Student: What is the target, and where does the binder sit on it?

Tutor: It is an Acidobacteriota protein containing an AraC-type arabinose-binding/dimerisation domain, and our sequence may cover just that domain. A 64-residue, three-helix minibinder lies across some of its strands, nearby loops and a helical stretch near the C-terminus. All structures here are models, and every verdict on binding is a prediction from a computed interface score, not a measurement.

Student: The target sequence is: MRYYHWDELESVALSGDSLRKFVAGEQVSIVRTETSKGTCMPDRCFPHEAFIVVLEGAWRVRVNGHDVVVGSNQLLHLPPYARHDVESLERTLALEILPEPNASSVALSEVEPIMEDENYLWGV

The starting binder, our first parent, is: SSLQADMLVYTLMKVYRKMKKKIKGLTKEQFLSFVDRVSDKFKVFGFTKKQIMKYAEEVADKLN

Predicted complex (target, then binder):
């Protein structure tokens, strides 16, 4: 069991205008995404389902010819492989809820054996 | 997608920090060598090995 404060978590922003914070559970991950007005995230398609929950602001989500505005206190379910585009209509805070990726659980034991005669042992 | 890219980067940052804590004087080359050896674990984010290694290099440069 873990307790989290979003304000204490590190942001990732290598992808452009989005600021993202991540909380990984054992089977589910939650991503808090902040986008500025006019941000476009085109051609999204996941091999898994996702929920988009908007806390503040609004995202326009286009899915297979349907155009849905997801605003504050609203949410959208995306089935696996639903190709979609997202446009931020104003400054938006959203949660994206999805299955936990396996790679996020890489264990320390997998690190040590692979790093044979690590420089860490140089002090002998 | 930008989500998948940021998830990969976040995961690589976690791995880098775990290795840095465990391996005193961890070099960029050592980190990249490890990611190369276990790159299949990161393919779940929908990236090729080449793309994974490019992101790993960026992570190492950022956190160095």

What happens with S1M, K22V and K24V?

Tutor: The variant is disfavored by the calculation. At the binder's N-terminus, M1 trades packing on target R44 for a backbone hydrogen bond to target R20. In helix 1, V22 gives up lysine's salt bridge to target E112 and only grazes target Y120. Position 24 makes no lasting contact either way. The lost charge pair may be the cost, but no mutation is isolated.

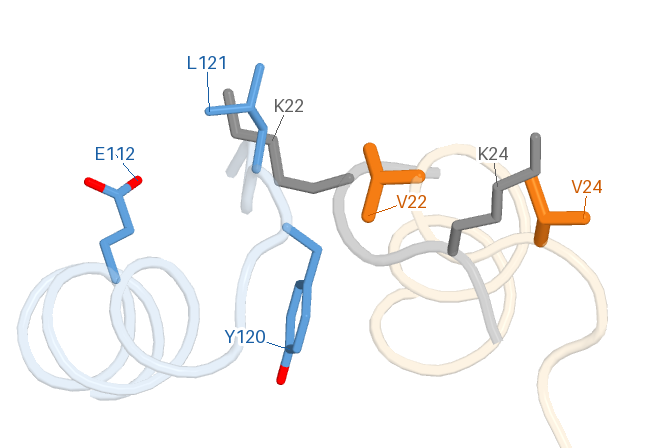
K22V and K24V near target E112, Y120 and L121, with old side chains gray, new ones orange and target residues blue. These views use one predicted model apiece and draw its polar contacts as dashes; the text goes by what most predictions agree on, which may be fewer bonds.

Student: And K41A, in helix 2?

Tutor: Predicted affinity is higher, and this becomes the parent. Lysine lay against target A103 and paired with target E110. Alanine packs on target V106 and A107, while binder V38 and F42 also reach A107. A small nonpolar residue seems to let the helix settle on this hydrophobic patch, outweighing the salt bridge.

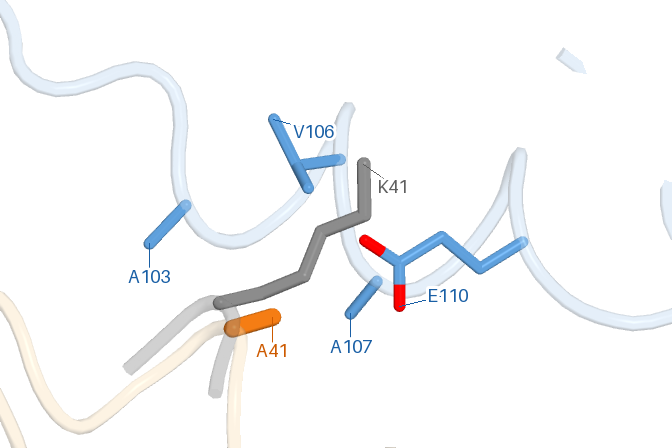
K41A with target A103, V106, A107 and E110.

Student: What about S2D, at the start of helix 1?

Tutor: It is inferior by the score, so the parent stays. Serine merely brushed target R20, whereas aspartate forms salt bridges with target R20 and R44 and packs on M41. However, the binder shifts, and its T11 and V15 leave target A103 and S104, respectively. Those losses may offset an attractive local pairing.

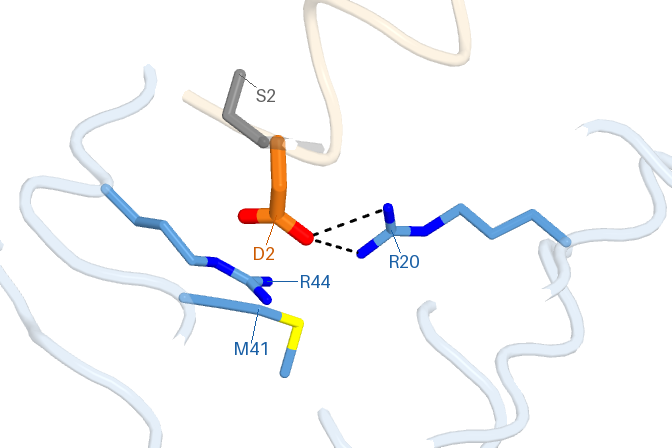
S2D with target R20, M41 and R44.

Student: How do I23L, F42D and Y55M fare together?

Tutor: They are strongly disfavored, and no reliable binding arrangement emerges. In the parent, loop residue I23 rests on target W122, F42 in helix 2 covers target A107, and Y55 in helix 3 skims target L14. Putting a charge against nonpolar A107 is a plausible culprit, though the other mutations could contribute.

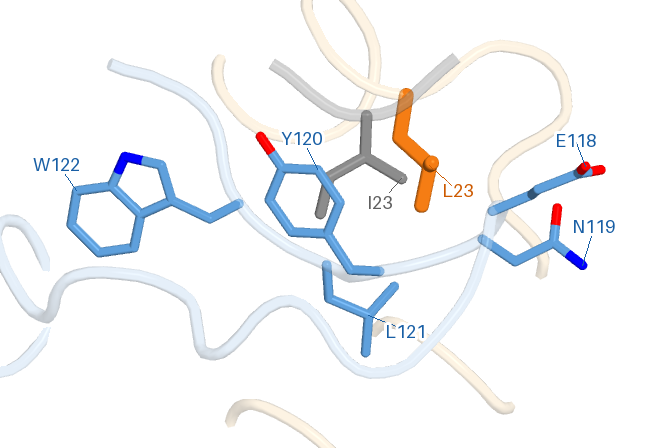
I23L with target E118, N119, Y120, L121 and W122.

Student: Suppose A41K is combined with E58K?

Tutor: Predicted affinity is lower. Binder K41 regains its salt bridge to target E110 but loses alanine's packing on V106 and A107. The binder moves, and its V38 also leaves A107. In helix 3, position 58 loses a faint touch on target L14. This fits the earlier preference for alanine over lysine, although E58K may share the blame.

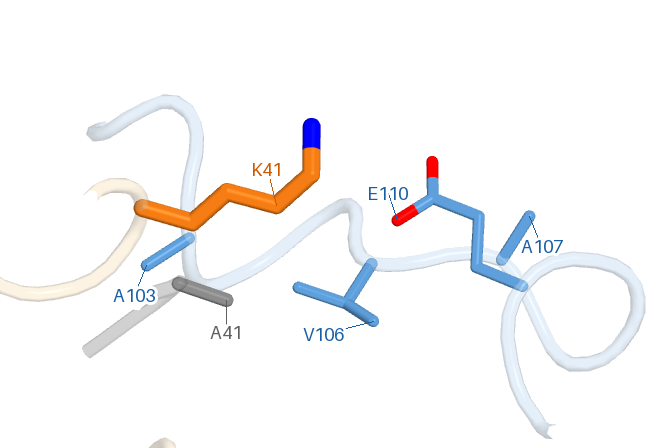
A41K with target A103, V106, A107 and E110.

Student: What do M7K and L63N do?

Tutor: The pair is inferior by the score. Binder M7, in helix 1, nestles against target F22, L98 and P101; lysine keeps only F22, and the pose shifts. Near the binder's C-terminus, N63 gains just a glancing contact with target E10. I would infer that the hydrophobic surface under position 7 suits methionine better than a charged side chain.

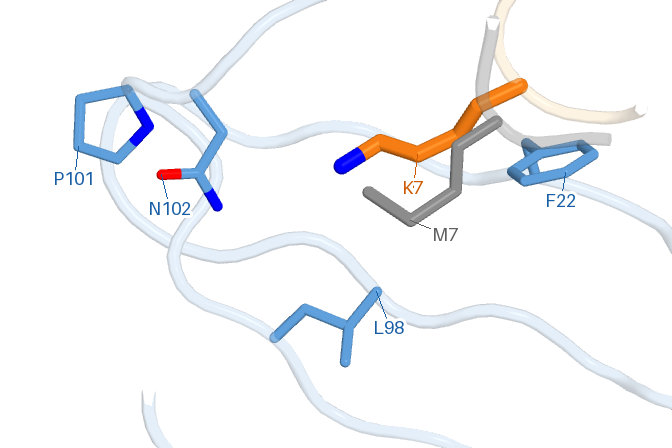
M7K with target F22, L98, P101 and N102.

Student: And S2D together with K14I and E58Y?

Tutor: This variant is strongly favored and becomes the parent. Binder D2 again pairs with target R20 and R44. In helix 1, I14 replaces a hydrogen bond to target S104 with packing on L108, while Y58 now rests against target L14. As the pose adjusts, binder T11 hydrogen-bonds to S104 and also meets L108.

Student: So is the aspartate useful after all?

Tutor: Possibly, in this company. Alone it was disfavored, which points to K14I, E58Y or their interplay with it. Both put hydrophobic surface against a target leucine, but we cannot divide the credit.

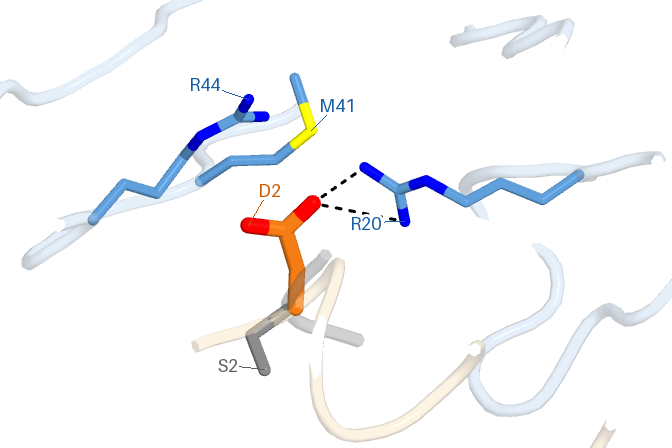
S2D with target R20, M41 and R44.

Student: What comes of D2W, Y10W and I14L?

Tutor: Predicted affinity is much lower, and the model cannot place the binder with confidence. In the parent, D2 pairs with the target's arginines, Y10 lies on target F22 and I14 on target L108. Tryptophan cannot form those salt bridges, and the other mutations alter side-chain size or branching. Any of them could be responsible.

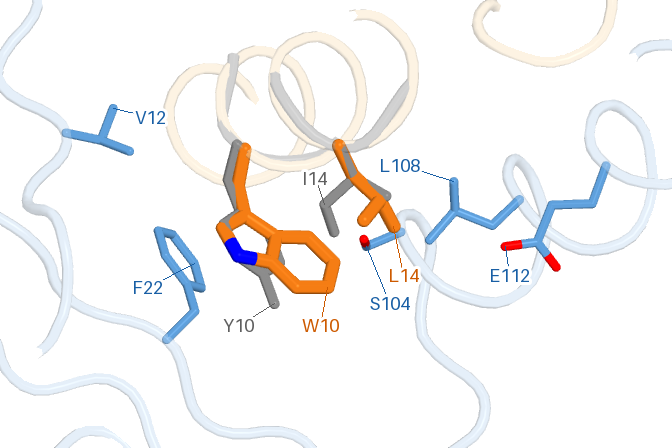
Y10W and I14L, laid onto the parent's pose, with target V12, F22, S104, L108 and E112.

Student: How about L3Q and M13N, both in helix 1?

Tutor: They are far inferior by the score, again without a dependable pose. Binder L3 had packed among target R20, V31 and F46, and M13 against target E10. Polar amides probably replace that packing poorly, and asparagine may also weaken the helix.

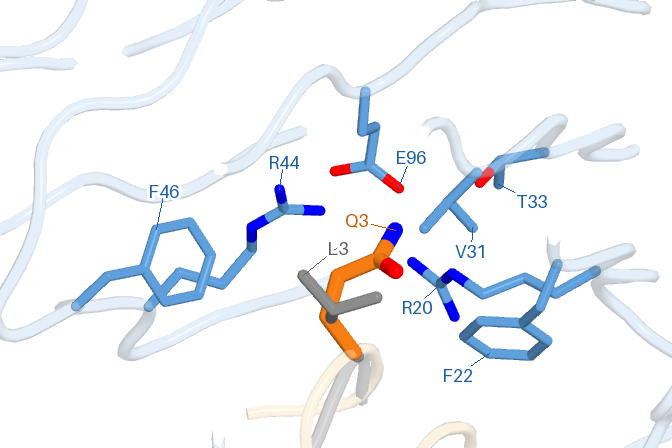
L3Q, laid onto the parent's pose, with target R20, F22, V31, T33, R44, F46 and E96.

Student: What about V15F, in the same helix?

Tutor: The calculation strongly disfavors it. Phenylalanine keeps valine's contacts with target V111 and M115 and adds L108. Yet binder F34 and V38 lose target I114, and binder A41 loses target E110. The bulky ring may wedge helix 2 away, so one residue's gain can cost its neighbors.

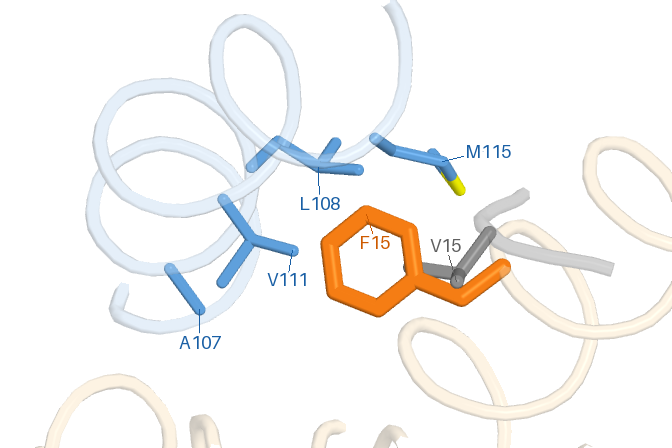
V15F with target A107, L108, V111 and M115.

Student: And K22M?

Tutor: Predicted affinity is lower. In this parent, K22 forms a salt bridge with target E116. Methionine packs on target V111 instead, and the binder shifts, taking its T11 and I14 off target L108. Together with the variant containing K22V, this suggests that a positive charge suits this acidic stretch.

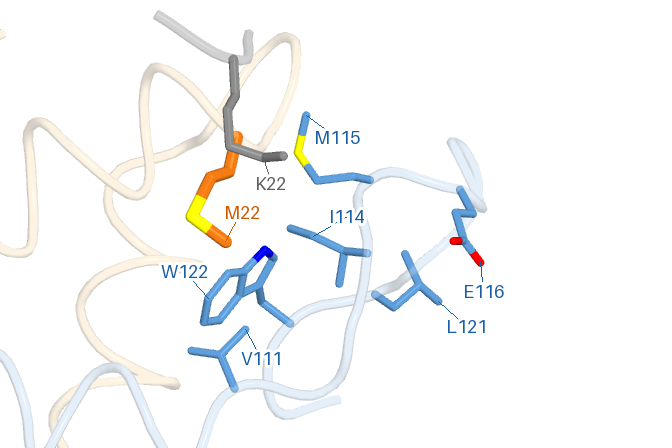
K22M with target V111, I114, M115, E116, L121 and W122.

Student: What does R17F do?

Tutor: It is far inferior by the score, and no trustworthy pose is found. Binder R17 reaches from helix 1 to form a salt bridge with target E10, which phenylalanine cannot do. Since this is the only mutation, the arginine appears important, probably through that pairing.

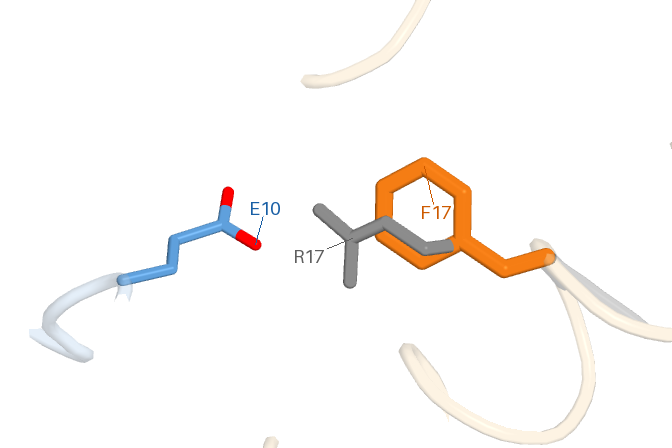
R17F, laid onto the parent's pose, with target E10.

Student: And Y10I with R17A?

Tutor: The combination is strongly disfavored. The binder adopts a different pose, with its I10 on target R20 and V31 instead of F22, where tyrosine sat. Binder A17 has no stable contact, so the salt bridge to target E10 is gone. That agrees with R17F, but leaves the separate effect of Y10I unknown.

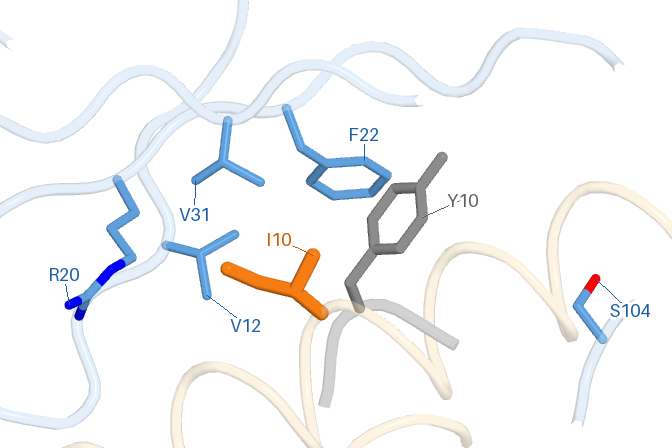
Y10I with target V12, R20, F22, V31 and S104.

Student: How does A41K fare alongside K50E?

Tutor: Predicted affinity is much lower. Binder A41 packed on target E110; lysine adds a salt bridge there and touches V111, while binder V15 loses target V111 and M115. Position 50, in helix 3, has no persistent target contact before or after. Lysine at 41 again accompanies a setback, though the contacts do not explain its size and K50E could act indirectly.

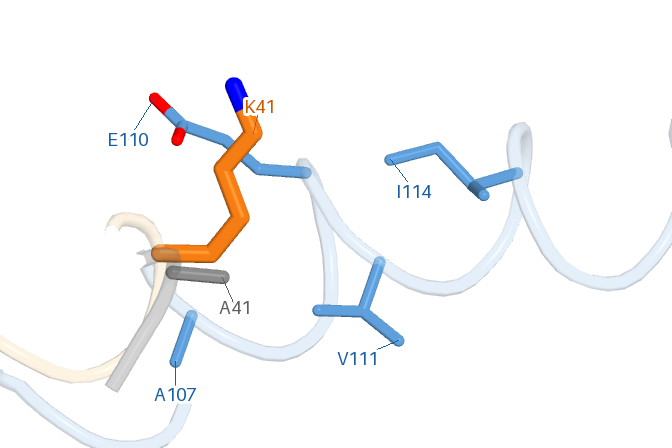
A41K with target A107, E110, V111 and I114.

Student: What about V35I and A41I, both in helix 2?

Tutor: This variant is superior by the score and becomes the parent. Binder I41 extends alanine's packing on target E110 to A107 and V111, while position 35 stays out of steady contact. Binder V15 loses target V111 and M115 here too, so that loss alone is unlikely to explain the previous result. Position 41 seems to prefer nonpolar character rather than simply small size, although V35I may help by changing the binder's own packing.

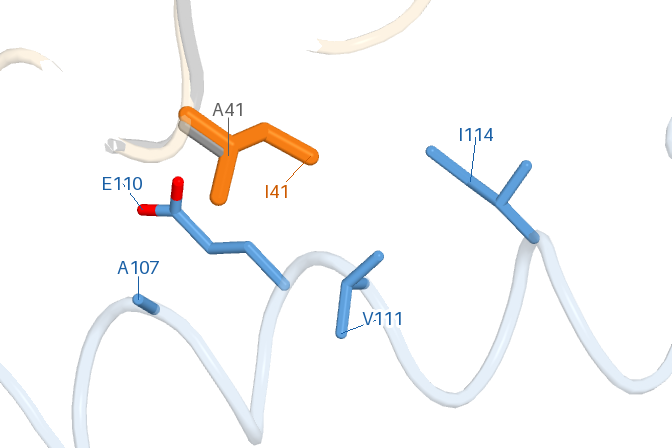
A41I with target A107, E110, V111 and I114.

Student: And V9D?

Tutor: It is heavily disfavored, leaving the binder's placement uncertain. Binder V9, in helix 1, packs against V12 and L14 of a target loop. Aspartate would probably have to shed water there, with no charge partner in those side chains to compensate.

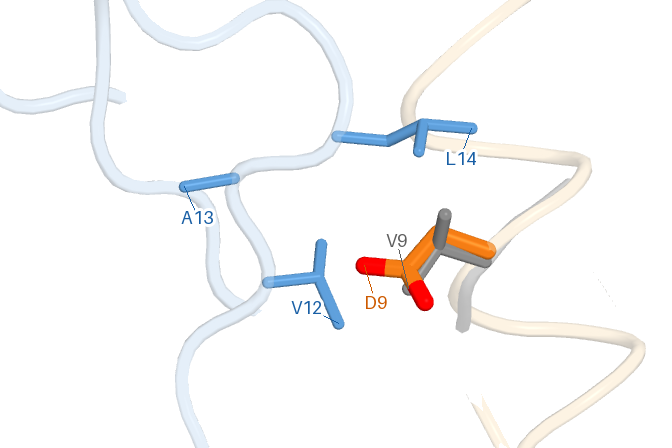
V9D with target V12, A13 and L14.

Student: Which design is best overall?

Tutor: The variant that introduced V35I and A41I. Relative to the start it carries S2D, K14I, V35I, A41I and E58Y. Its modeled interface is confident, and its predicted affinity is much higher than the starting binder's.

Its sequence is: SDLQADMLVYTLMIVYRKMKKKIKGLTKEQFLSFIDRVSDIFKVFGFTKKQIMKYAEYVADKLN

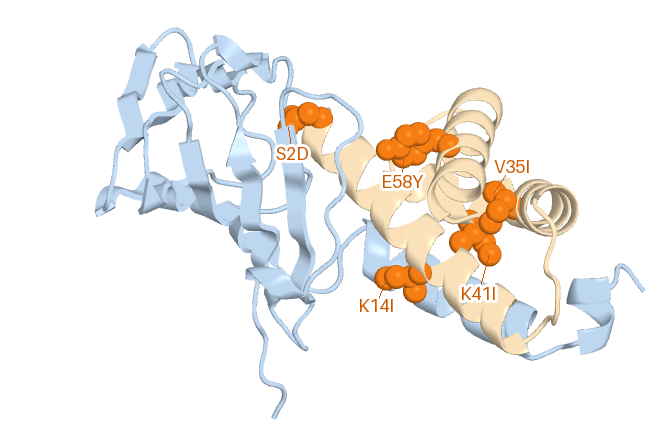
The final complex, with the target pale blue, the binder pale orange and side chains that differ from the start as orange spheres.

Student: So what does this target want from a binder?

Tutor: The predictions favor hydrophobic packing bordered by matched charges. In binder helix 1, keep L3 against target V31 and F46, M7 and Y10 on target F22, and V9 against target V12 and L14. Binder I14 on target L108 and Y58 on target L14 belong to the most favored combination, though neither is tested alone.

In helix 2, the predictions favor a nonpolar residue at 41, beside target A107 and V111. Binder F34, V38, F42 and F45 cover more of the target's helical region in the model. Among charges, keep binder R17 opposite target E10 and binder K22 opposite target E116. Binder D2 complements target R20 and R44, but is favored only in combination.

Avoid aspartate at binder position 9, a bulky ring at 15 and lysine at 41, and be wary of polar or charged replacements at 3, 7 and 42. A new salt bridge or extra contact is no assurance of higher predicted affinity if it displaces the packing around it.